Nanobody substitutions against chicken VSIG1

The target is the Ig-like V-type domain of V-set and immunoglobulin domain-containing protein 1 (VSIG1) from Gallus gallus.

Target sequence: VVVTVPEKTVNVKTGGNATLLCTYTSSQPLGNFFIQWSFYSAKESQLHTIYYYSEGQSYSYGEFKDRITAATSPGNASITISNMQPSDTGSYTCEVFSPQDDAGQSQKSVIVNVL

Starting nanobody, numbered sequentially: QVQLQESGGGLVQAGGSLRLSCAASGRSISDDNMGWYRQAPGKEREFVATILWGGNTLYADSVKGRFTISRDNAKNTVYLQMNSLKPEDTAVYYCAARSRAGFISLYRKADAYDYWGQGTQVTVSS

The predicted pose of the binder on its target:
Amino acid sequence: VVVTVPEKTVNVKTGGNATLLCTYTSSQPLGNFFIQWSFYSAKESQLHTIYYYSEGQSYSYGEFKDRITAATSPGNASITISNMQPSDTGSYTCEVFSPQDDAGQSQKSVIVNVL
Amino acid sequence: QVQLQESGGGLVQAGGSLRLSCAASGRSISDDNMGWYRQAPGKEREFVATILWGGNTLYADSVKGRFTISRDNAKNTVYLQMNSLKPEDTAVYYCAARSRAGFISLYRKADAYDYWGQGTQVTVSS
């Protein structure tokens, strides 16, 4: 699976919505596959999973619970995060994983600055 | 600060079944990616199965269709149901845990797992 993040930096105002674009392609038909978004907080120096999708079910977690709206079309792993705060500034990584096509770059990151 | 304790190992004839349990203590494992590894004498630990924090399962090719990983979060326990056992399944079986923060693609890498049990021996006779 090859992941593409076309906008490597996203700038948003406090209280605004951030759309993190992520698309994926596969050289083979996908069976089950997984979409995961992670947030790296420079403040905590830790990676936190904020969004997980598999088999038609999705979950959002932590400070991002109820703030994430995910794209539903094939090949699209984009999310929109509502009500962005300065503490949400950091690096967000899109991972799209399939055990049936685990070659290529399956993760890419976007830097989000909340002003 | 999770402690993992495996049980349910033993001697079984080829074609038989065993169910391994991995009881966790110290904290809840409901948000962890849990895995089973095995190590035969003279070999490196090899991946067997994982259950991701979201509930999805992944298996090594050598055990697909024969082994089933599951968890019971109320009991803070992970299971490995092993059916149609073969002599080559003989090994020490280890339960392992890693944070959900890691990438899904790292599920095969033992170095990605932060906590390990002490192991339970499974011996499959022919």

All structures and binding effects described here are predicted by computation, not measured in a laboratory.

1. The nanobody's L58 rests on target F34, and its F103 on target T93, E95 and Q107. What does L58→M/F103→Y do? Predicted affinity decreases sharply, and the mutant has no reliable placement. Tyrosine's hydroxyl may fit poorly, but either substitution could be responsible. The starting design remains the parent, the best design so far.

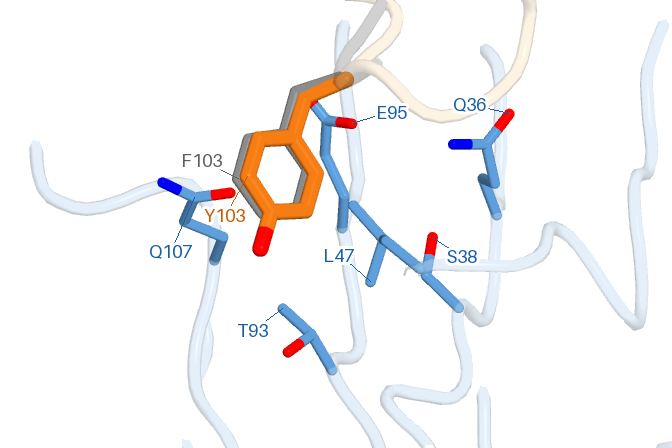
F103→Y, with the old side chain gray, the new one orange, and target Q36, S38, L47, T93, E95 and Q107 blue. Each close-up shows one of several predicted models, with close polar atoms joined by dashes; only those that persist from model to model count as bonds in the text.

2. How does L58→W/F103→V fare at those same contacts? It comes out far behind in the prediction, again without a dependable pose. Tryptophan may crowd target F34, or valine may be too short to replace the phenyl ring.

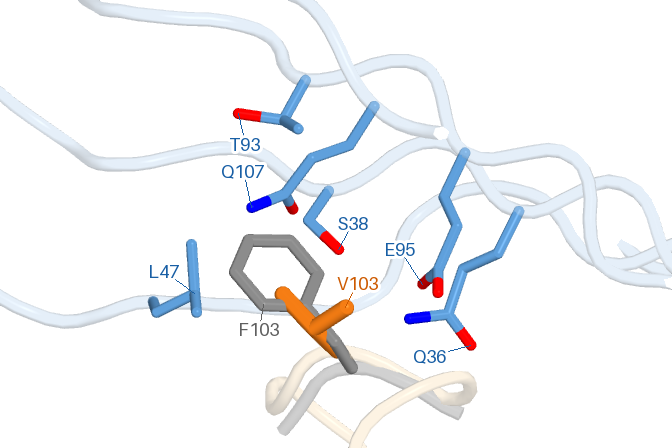
F103→V with target T93, E95 and Q107.

3. In CDR2, G54 grazes target Y52 and Y59, while N56 touches target F34 and hydrogen-bonds to target Y52 and S54. What follows from G54→I/N56→D? Predicted affinity increases, and this mutant becomes the parent. I54 packs against both tyrosines and D56 keeps asparagine's contacts, though binder W53 leaves target T49. Added nonpolar contact plausibly helps, but the substitutions are not tested separately.

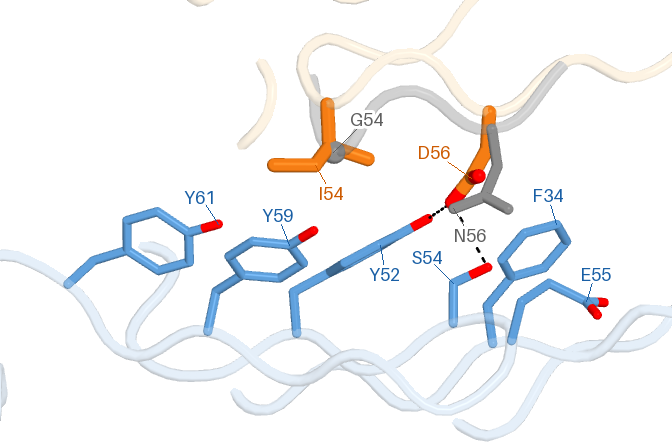
G54→I/N56→D with target F34, Y52, S54 and Y59.

4. Binder L52 brushes target Y52, while binder S105 lies against target F97 and hydrogen-bonds to target E95 through both backbone and side chain. What about L52→D/S105→R? The pair is predicted to weaken binding greatly. No convincing pose emerges, so it is only a guess that the new charges suit these aromatic surroundings poorly.

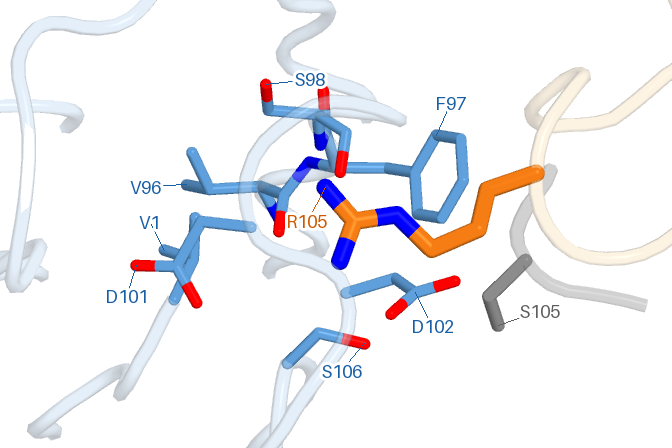
S105→R, laid onto the parent's pose, with target F97, D101 and D102.

5. Binder N33 has no steady target contact, and the backbone of binder G102 hydrogen-bonds to target Q36. Does N33→T/G102→R matter? The mutant comes out ahead in the prediction, and both substitutions are kept. Contacts at these positions are unchanged. Binder W53 trades packing on target Y61 for a hydrogen bond, binder R100 gains packing on target T49, and binder I104 leaves target Q36. Replacing flexible glycine may steady CDR3, though T33 could also contribute.

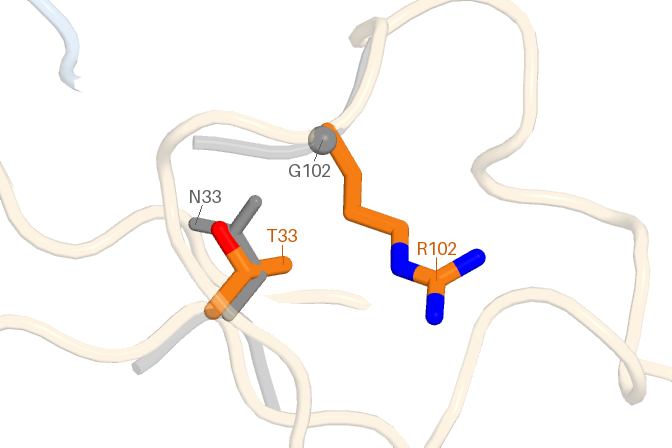
N33→T/G102→R, with no target residue close enough to draw.

6. Binder R100 lies against target T49 and Y61, with a backbone hydrogen bond to T49. What happens with R100→Q? Predicted affinity decreases steeply. Q100 only skims target Q36 and T49, although binder I104 regains Q36. Arginine's length or charge may help position the loop.

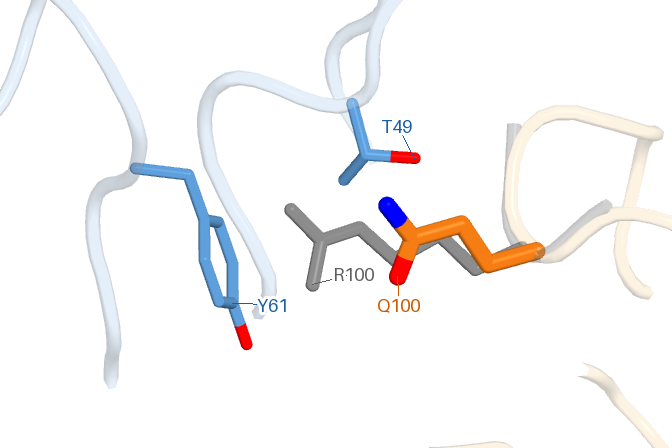
R100→Q with target T49 and Y61.

7. R98, in CDR3, makes no lasting contact with the target. What is the effect of R98→A? It is predicted to strengthen binding and joins the parent. A98 has no steady contact either, but binder F103, I104 and R108 gain packing on target L47, Q36 and F97, respectively, while binder R100 releases target T49 and Y61. The smaller residue probably lets the loop settle differently.

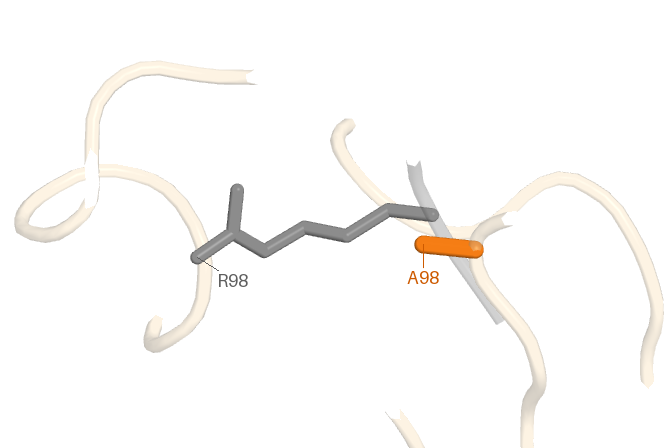
R98→A, with no target residue near enough to show.

8. Binder D56 touches target F34 and hydrogen-bonds to target Y52 and S54. How does D56→S compare? It comes out behind in the prediction. Serine retains F34 and Y52 but loses the bond to S54, suggesting that aspartate's longer, branched polar group bridges these hydroxyls better.

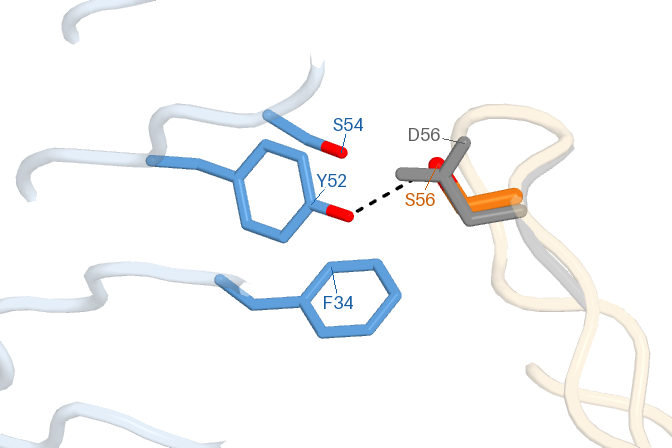
D56→S with target F34, Y52 and S54.

9. Binder D56 has those same partners, and binder F103 sits against target L47, T93, E95 and Q107. What does D56→I/F103→N bring? Predicted affinity decreases greatly, and the pose becomes uncertain. Isoleucine's side chain cannot hydrogen-bond and asparagine lacks a broad nonpolar face, so either loss could matter.

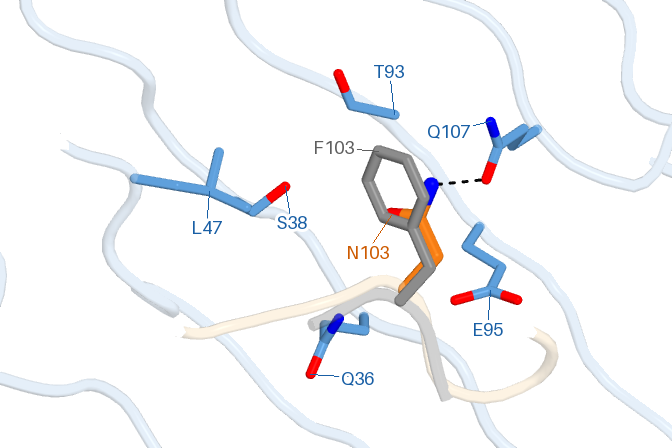
F103→N with target L47, T93, E95 and Q107.

10. Binder S105 now hydrogen-bonds to target E95 and Q107 and touches target F97. What results from S105→W? Predicted affinity is about the same, and the parent keeps serine. Tryptophan loses the side-chain bond to E95 but preserves the backbone bond, the Q107 bond and the F97 contact. New packing by binder W53 on target T49 and binder I104 on E95 may compensate.

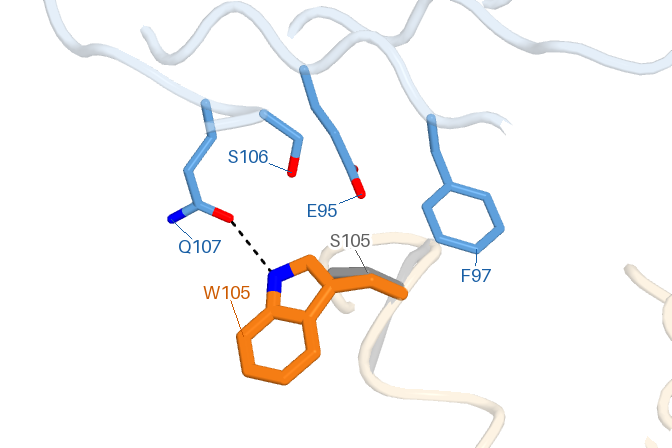
S105→W with target E95, F97 and Q107.

11. Binder R108 leans on target F97 and forms a salt bridge with target D102. How does R108→Y fare? It is predicted to weaken binding substantially. Tyrosine still meets F97 but cannot form the salt bridge, which points to the positive charge as the valuable feature.

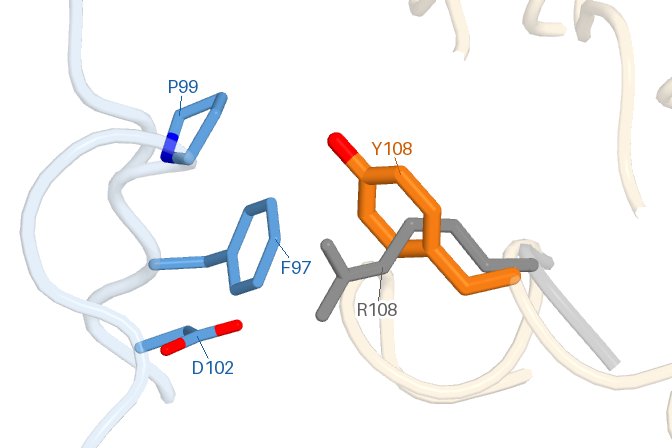
R108→Y with target F97, P99 and D102.

12. Binder R102 hydrogen-bonds to target Q36 through its backbone. What does the reversion R102→G do? Predicted affinity decreases. The backbone bond survives, but binder W53 loses its hydrogen bond to target Y61. Arginine therefore seems to help indirectly, perhaps by restricting the loop's shape.

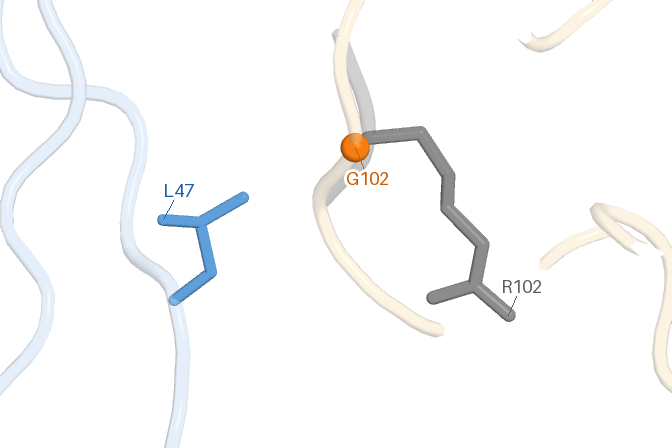
R102→G with target L47.

13. Binder W53 packs against target Y52 and hydrogen-bonds to target Y61. Where does W53→I land? This mutant comes out behind in the prediction. Isoleucine makes no consistent target contact, probably because it lacks the reach and hydrogen-bond donor of the indole ring.

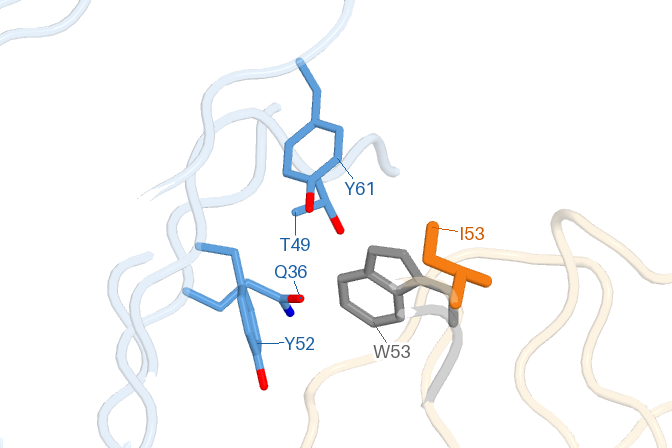
W53→I with target T49, Y52 and Y61.

14. Binder L58 nestles against target F34 and F97. What happens with L58→F? Predicted affinity decreases markedly. Phenylalanine keeps both partners and adds target P99. Target L47 gains binder A101 but loses binder F103, and binder I104 parts from target F34. The larger ring may displace CDR3 packing that is worth more than its own.

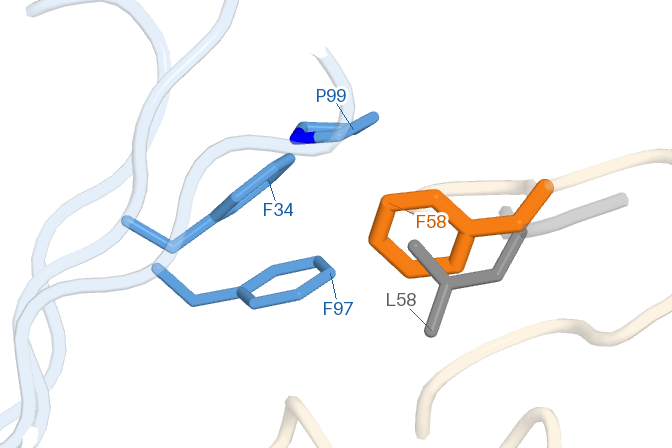
L58→F with target F34, F97 and P99.

15. Binder D56 contacts target F34, Y52 and S54, while binder S105 contacts target E95, F97 and Q107. What about D56→N/S105→T? The pair comes out far behind in the prediction. N56 keeps the hydrogen bonds and adds packing on Y52, and binder W53 and I104 gain target T49 and E95, respectively. T105 retains F97 and the backbone bond to E95 but loses the other bonds to E95 and Q107. Those losses, or the missing charge at position 56, may be responsible.

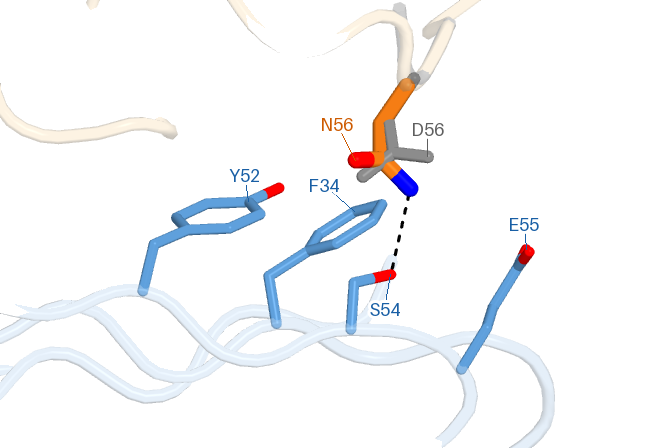
D56→N with target F34, Y52, S54 and E55.

16. Binder A101 touches target H48. Does A101→S make a difference? It comes out roughly level in the prediction, so alanine stays. Serine makes the same contact, and its hydroxyl apparently adds little.

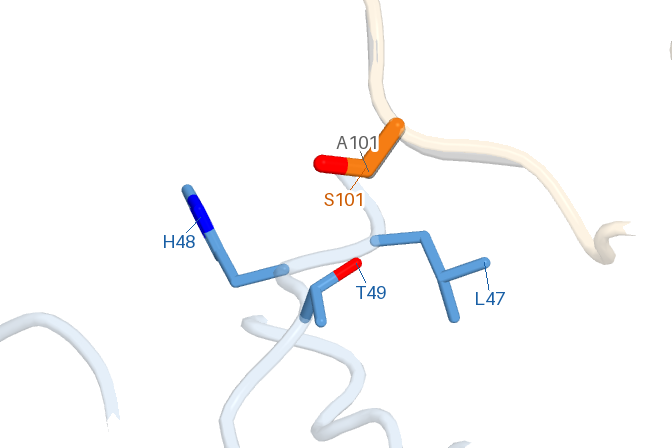
A101→S with target L47, H48 and T49.

17. Binder L52 rests against target Y52. What follows from L52→Y? The substitution is predicted to weaken binding. The new tyrosine contacts target F34 instead, perhaps because its ring cannot fit where leucine does.

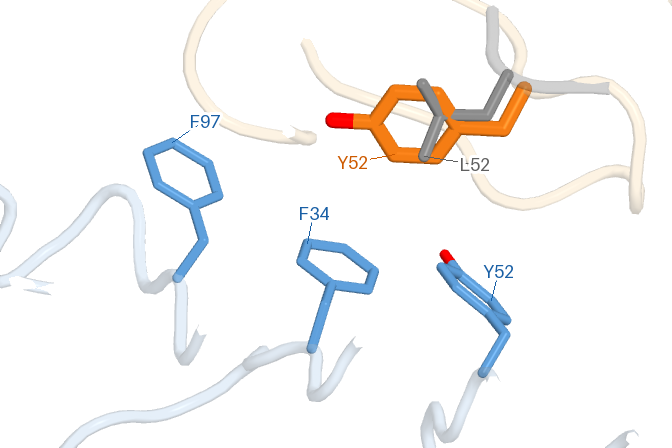
Binder L52→Y with target F34, Y52 and F97.

The best design overall is mutant 7, carrying N33→T/G54→I/N56→D/R98→A/G102→R. It comes out far ahead of the starting nanobody in the prediction, with a confidently modelled interface.

Final sequence: QVQLQESGGGLVQAGGSLRLSCAASGRSISDDTMGWYRQAPGKEREFVATILWIGDTLYADSVKGRFTISRDNAKNTVYLQMNSLKPEDTAVYYCAAASRARFISLYRKADAYDYWGQGTQVTVSS

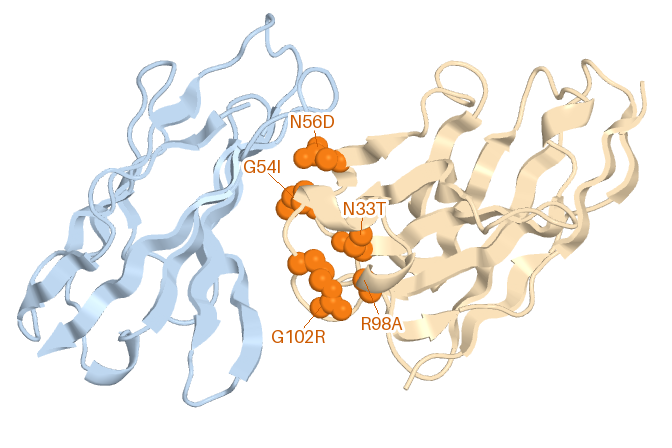
The final complex, with the target pale blue, the binder pale orange and side chains that differ from the start as orange spheres.

The predictions favor an interface carried by CDR2 and CDR3. In CDR2, aliphatic L52, I54 and L58 cover the target's aromatic F34, Y52, Y59 and F97. Binder W53 supplies a large ring that hydrogen-bonds to target Y61, and binder D56 bridges target Y52 and S54.

In CDR3, the predictions favor hydrophobic F103 and I104 against the target's strands, hydrogen bonding from position 105 to target E95 and Q107, and a positive residue at 108 opposite target D102. Alanine at binder position 98 and arginines at 100 and 102 appear to help through loop shape. Serine at 101 and tryptophan at 105 are tolerated without gain.

The predictions argue against aromatic replacements for binder L52 or L58, shorter side chains at 53, 56, 100 or 102, and removing the charge at 108. Replacing binder F103 also looks risky, although it is only ever changed alongside another position.